Editing a minibinder against a BlaI/MecI/CopY family regulator

The target is a BlaI/MecI/CopY family transcriptional regulator from Armatimonadota.

Target sequence: MMRTGTTQYTILEFLHRSGPVTAREITEELARSAPIAHSTVQTLLRQLEAKGLVAHEEKDRAFVFRALRAPEEMASNPLRDVLTRVYQGSVYSLVSQLLRQETVSAEEVARLRCLLDQGEEKS

Starting binder: NSFNFFSSSGLSSLFRKIIKVLLRPLLEEVERGDEQSAEEVYNLLVYLKENIARESGDEELARAAEEILEKYPGDYAKMAEELIAYLSQ

Co-folded model of the target and the binder:
Amino acid sequence: MMRTGTTQYTILEFLHRSGPVTAREITEELARSAPIAHSTVQTLLRQLEAKGLVAHEEKDRAFVFRALRAPEEMASNPLRDVLTRVYQGSVYSLVSQLLRQETVSAEEVARLRCLLDQGEEKS
Amino acid sequence: NSFNFFSSSGLSSLFRKIIKVLLRPLLEEVERGDEQSAEEVYNLLVYLKENIARESGDEELARAAEEILEKYPGDYAKMAEELIAYLSQ
């Protein structure tokens, strides 16, 4: 079955509504509706983080997770998903393959450099 | 102001090349029967269909992604092949 998991949407919606909570608290909330393993929730959270939809922070020596996007923004950034899985999140590896496989103009190099230097839009 | 940033054809061209670089290993994995890679091909096409016109002004790529999704339902290897072919022109 090839589709975006409904459980990922539910996790994001819960986090958006509840604010920061632990993975165990997420597991307990989802378990009220249907059985789910804690390890499955941890995997789904890792996937949501790779998509830029969730982040964690340490609070009182435990990780709490928070939504970065509204559930309506669940249309993820698949470029980041593939980068994370295929290139281990290494932008250097992606750029190296880009330069090996494609002809990249000086204008495109300049734009790539600008994007890598900033991390944010001009504003 | 930054109005022209999203309409720049140079940035759209760079993203098209990045997409090809990402698709090639995915296609190889899909051809070997990898279900995660098939899901990733699907998700990438949906992303292009729904977002790339707004994010970079590449309305032709968005339309191509929509057509590929509609023409090859469930055939993720063919979807990846067709997108690579489109981006290689």

All structures and binding outcomes here are computed predictions, not measurements.

The first variant combines F5R, K17Y and E35M. Binder F5 and E35 have no stable target contacts, while K17 in helix 2 lies against the target's E102, hydrogen-bonds to the T103 backbone and forms a salt bridge with E108. The trio is expected to weaken binding greatly. No reliable complex emerges. Removing a positive charge from an acidic patch is a plausible cause, though the edits can't be separated.

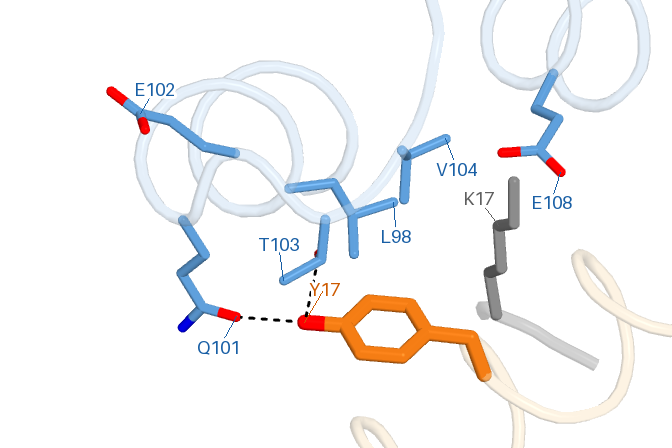
K17Y near target E102, T103 and E108, with the old side chain gray, the new one orange and target residues blue. Throughout, dashed lines are the polar contacts of just the one model drawn; the discussion ignores those that don't recur across predictions.

Next come K20E, S37A and E40D. Binder K20 pairs with target E102. In helix 3, S37 hydrogen-bonds to target R85, and E40 forms a salt bridge with that arginine while touching V82. These edits may render the binder far less potent than the parent sequence. The model cannot place it with confidence. E20 could repel the target's E102, and the shorter D40 may reach R85 poorly.

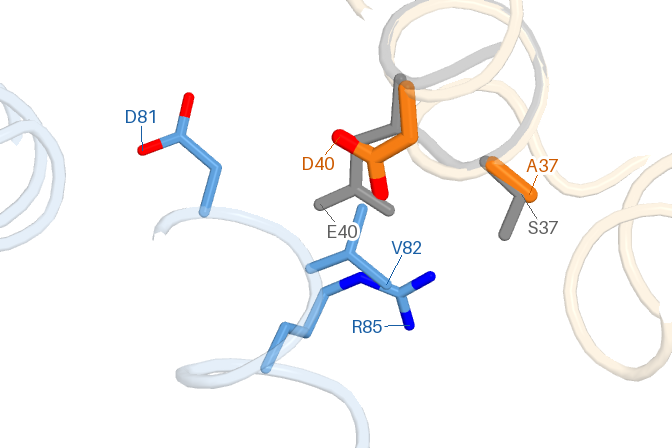
E40D and S37A laid onto the parent's pose, beside target D81, V82 and R85.

R24I, A38I and Y47N go in together. Binder R24 hydrogen-bonds to target Q101 and pairs with E102, A38 has no regular partner, and Y47 rests on target P78. The predicted result is a loss in binding relative to the parent. I24 only grazes Q101, I38 brushes target T40, and N47 still meets P78. New contacts elsewhere, including binder E35 with target R46, apparently don't make up for R24's lost polar bonds or the missing ring.

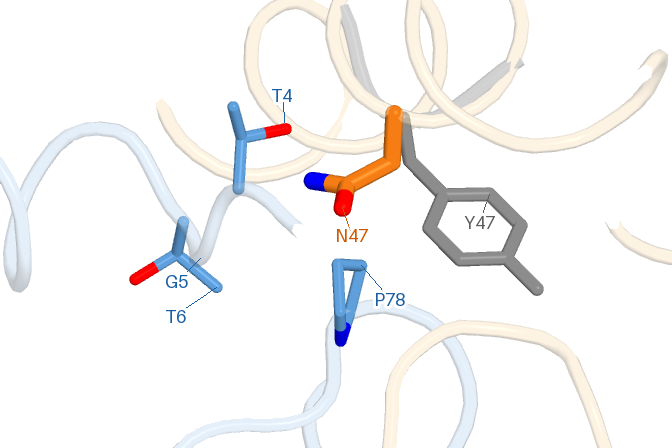
Y47N near target P78, T4, G5 and T6, with the parent laid onto the new pose.

L22M changes a helix 2 leucine nestled among the target's L79, V82, Y87 and L94. Per the model, it probably leaves affinity about the same. The pose shifts, M22 keeps all those partners except Y87, and binder F3 picks up target L79, R80 and L83. A flexible hydrophobic side chain seems an adequate substitute here, but the parent keeps its leucine.

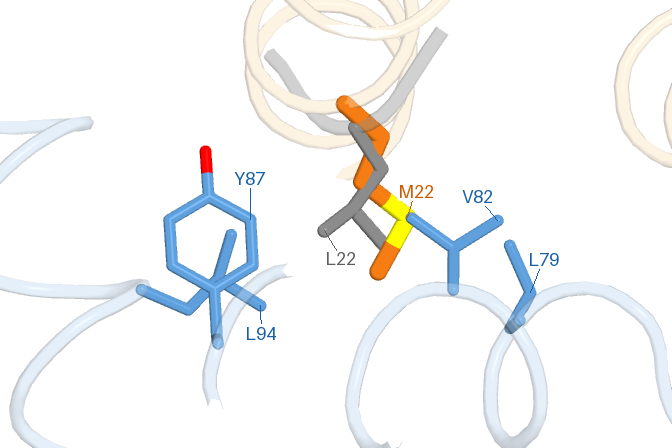
L22M among target L79, V82, Y87 and L94.

R24F replaces the arginine that bonds with target Q101 and E102. It is expected to weaken binding. The binder shifts and its I18 gains target L94, but F24 makes only glancing contact with Q101. Like isoleucine, phenylalanine offers neither charge nor a side-chain hydrogen bond, which likely matters at this polar spot.

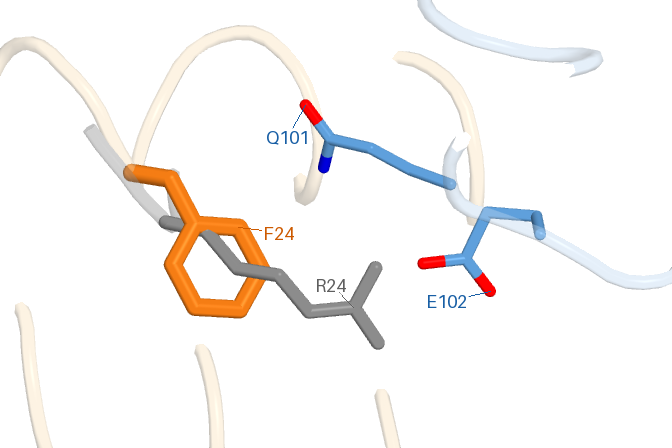
R24F beside target Q101 and E102.

Y47V swaps the helix 3 tyrosine lying on target P78 for a small branched residue. This may render the binder much less potent. V47 still touches P78, though in a shifted pose. Aromatic rings stack well against proline, so I suspect the broad face of tyrosine is what is missed.

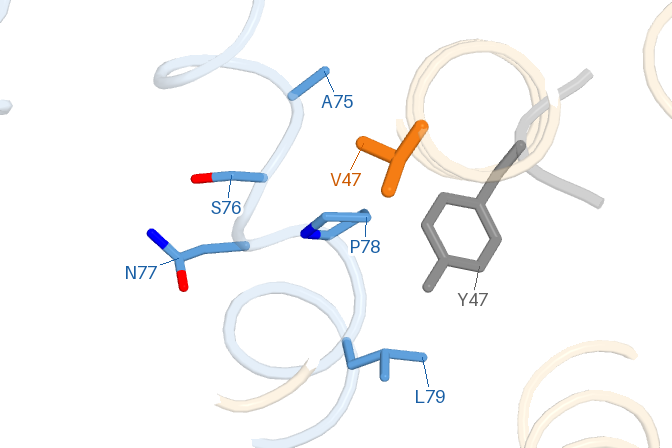
Y47V by the target stretch from A75 to L79, including P78.

Another variant carries F5Y, K17R and L26V. Binder F5 has no consistent partner, K17 engages target E102, T103 and E108, and L26 sits against target V82. Modeled binding shows a large loss relative to the parent. Y5 finds no partner, R17 keeps the hydrogen bond and salt bridge, and the shorter V26 merely skims V82, R85 and V86. Looser packing may contribute, but this variant can't assign blame.

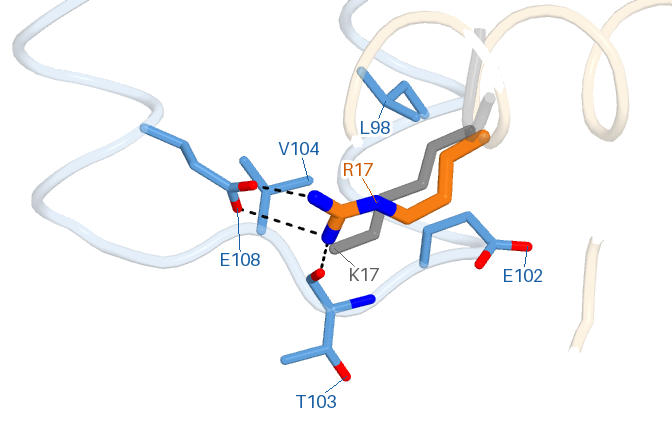
K17R with target L98, E102, T103, V104 and E108.

K17R alone tests the lysine held by target E102, T103 and E108. Per the model, it probably lowers affinity sharply. R17 retains the E102 contact, the T103 backbone bond and the E108 salt bridge, losing only the packing against E108, while binder L14 gains target V104. The contacts hardly explain so large a drop. Perhaps the bulkier head of arginine fits less well.

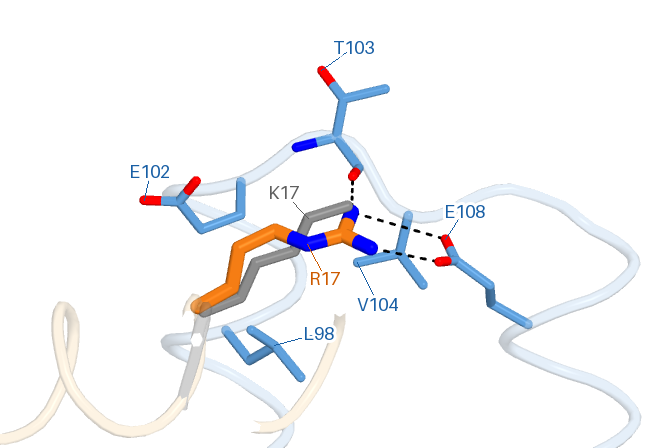
K17R near target E102, T103 and E108, with the parent laid onto the new pose.

F5Y alone adds a hydroxyl to a helix 1 ring that has no lasting hold on the target. It is expected to weaken binding. Y5 just brushes target R111, and the contacts offer no clear reason for the decline.

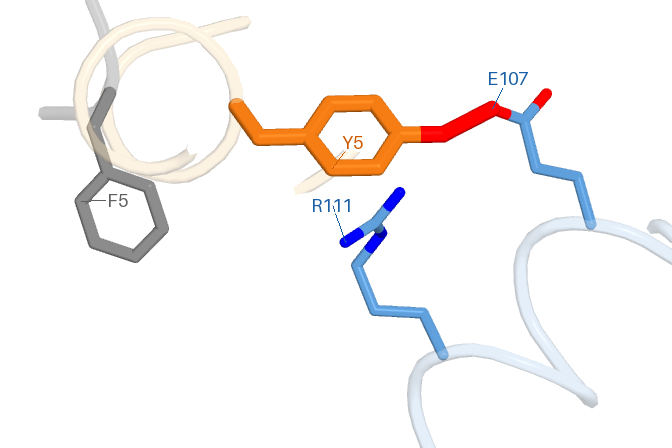
F5Y near target E107 and R111, with the parent laid onto the new pose.

L11F, E40R and Y47E follow. Binder L11, in a loop, lightly touches target R111, E40 pairs with R85, and Y47 covers P78. The combination may leave the binder far less potent. There is no trustworthy pose to inspect, but R40 would put like charges together at R85, and E47 gives up the ring.

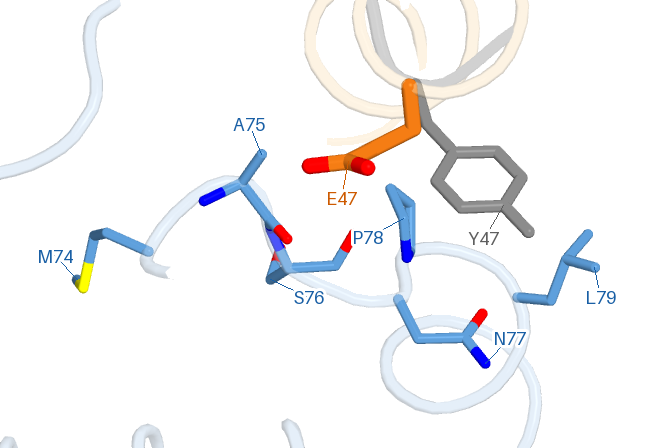
Y47E laid onto the parent's pose, by target M74 through L79.

The next set is R24I, E40D and L44Y. Binder R24 and E40 form salt bridges with target E102 and R85 respectively, and L44 contacts target L79. The computed outcome is a large loss in binding. Again the complex is uncertain. One bridge is removed, the other may be strained, and tyrosine could crowd L79, so any of these might be responsible.

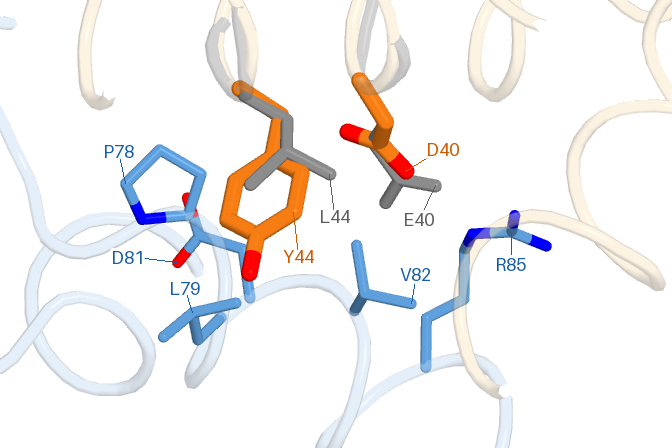
E40D and L44Y laid onto the parent's pose, near target P78, L79, D81, V82 and R85.

E40F changes only the glutamate that touches target V82 and pairs with R85. Per the model, it probably lowers affinity drastically. This edit alone is enough to lose a dependable pose, suggesting that the position needs its negative charge, has no room for a ring, or both.

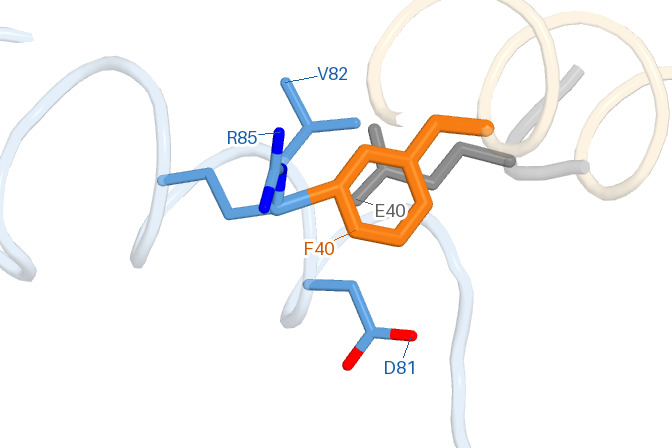
E40F beside target D81, V82 and R85.

G10P, K17M and E35Q come next. Binder G10, in a loop, grazes target R111, K17 bonds with T103 and E108, and E35 has no fixed partner. The set is expected to weaken binding greatly. Neither P10 nor Q35 holds the target, and M17 lies against target L98 and E102 without either polar bond. That fits a need for lysine's amino group, although proline could also distort the loop.

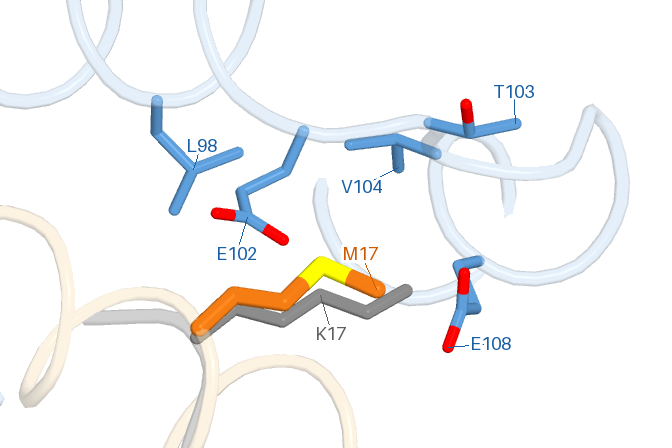
K17M with target L98, E102, T103, V104 and E108, the parent laid onto the new pose.

K20H, E40Q and Y76F alter the binder's partners for target E102 and R85, plus a helix 5 tyrosine with no regular target contact. They may make the binder far less potent. No convincing complex is found. Glutamine is neutral and histidine mostly so, which points to lost salt bridges without singling out either.

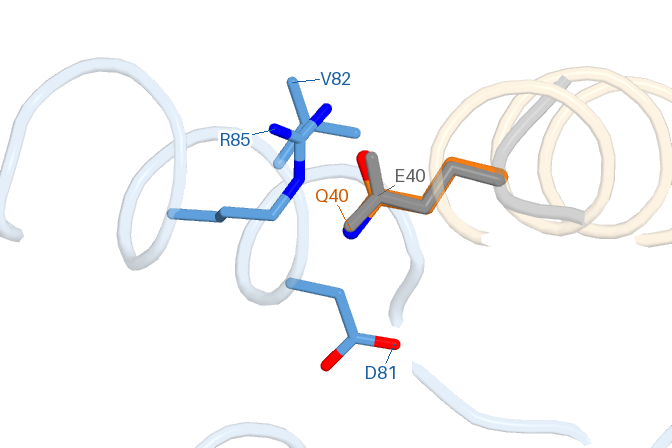
E40Q laid onto the parent's pose, beside target D81, V82 and R85.

S2F replaces a helix 1 serine that makes no sustained target contact. Predicted binding shows a gain over the parent. F2 settles against the target's V91, L94, V95 and L115, and binder F3 now meets L79, R80 and L83. The ring probably buries a hydrophobic patch that serine left uncovered. This variant becomes the parent sequence.

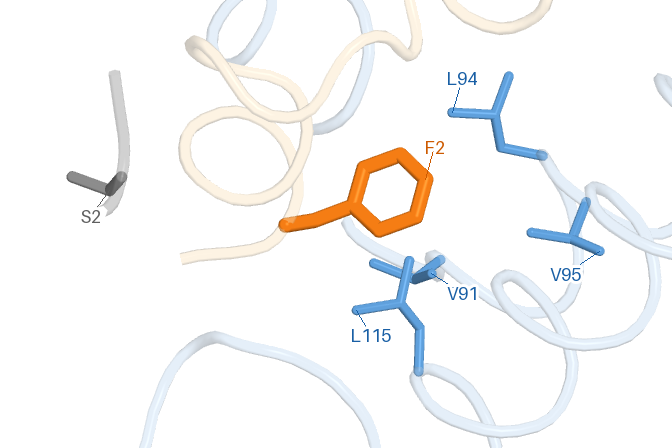
S2F among target V91, L94, V95 and L115.

On that parent come N1S, S37A and K78A. Binder N1 skims target R80, S37 hydrogen-bonds to R85, and K78 in helix 5 has no steady partner. Per the model, the set probably boosts affinity. S1 still skims R80, A78 stays unengaged, and A37 now nestles against R85. Binder V21, L22 and E29 add packing with target Y87, L83 and R85 respectively, while binder F2 loses V95 and E35 loses T43 and R46. Alanine may stabilize the helices, but no single edit can take the credit. All are kept, and the hydrogen bond from S37 appears dispensable.

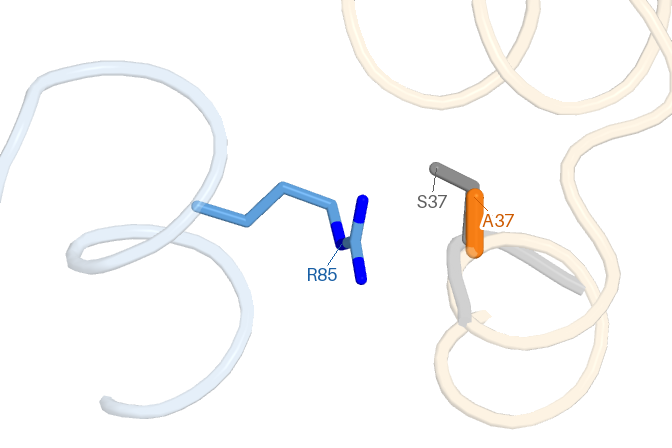
S37A beside target R85, with the parent laid onto the new pose.

The best design overall carries N1S, S2F, S37A and K78A. It is predicted to bind better than the start, with a confidently modeled interface.

Final binder: SFFNFFSSSGLSSLFRKIIKVLLRPLLEEVERGDEQAAEEVYNLLVYLKENIARESGDEELARAAEEILEKYPGDYAAMAEELIAYLSQ

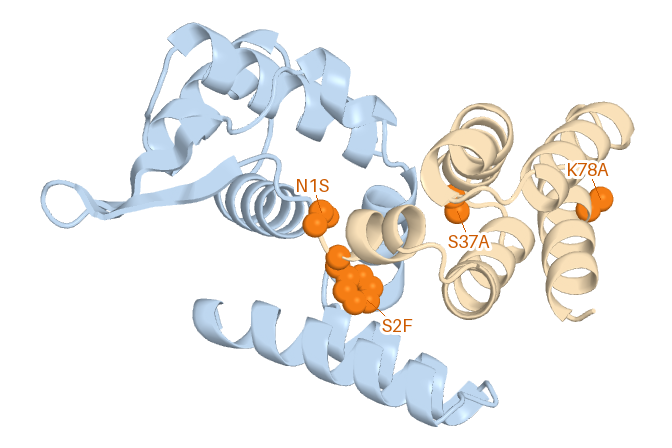
The final complex, with the target pale blue, the binder pale orange and side chains that differ from the start as orange spheres.

The predictions favor a hydrophobic center bordered by matched charges. Binder F3, V21, L22, L26 and L44 cover the target surface around L79, V82, L83, Y87 and L94, with methionine tolerated at position 22. Phenylalanine at binder position 2 extends that coverage to target V91 and L115, and position 47 does best with its tyrosine over target P78.

At one edge, the target's E102 and E108 favor the binder's K17, K20 and R24. At the other, target R85 favors acidic partners, with E40 joined by E29 and D34, and accepts alanine at binder position 37. The models argue against removing or reversing those charges or shrinking Y47, and even the conservative-looking K17R and F5Y are best avoided.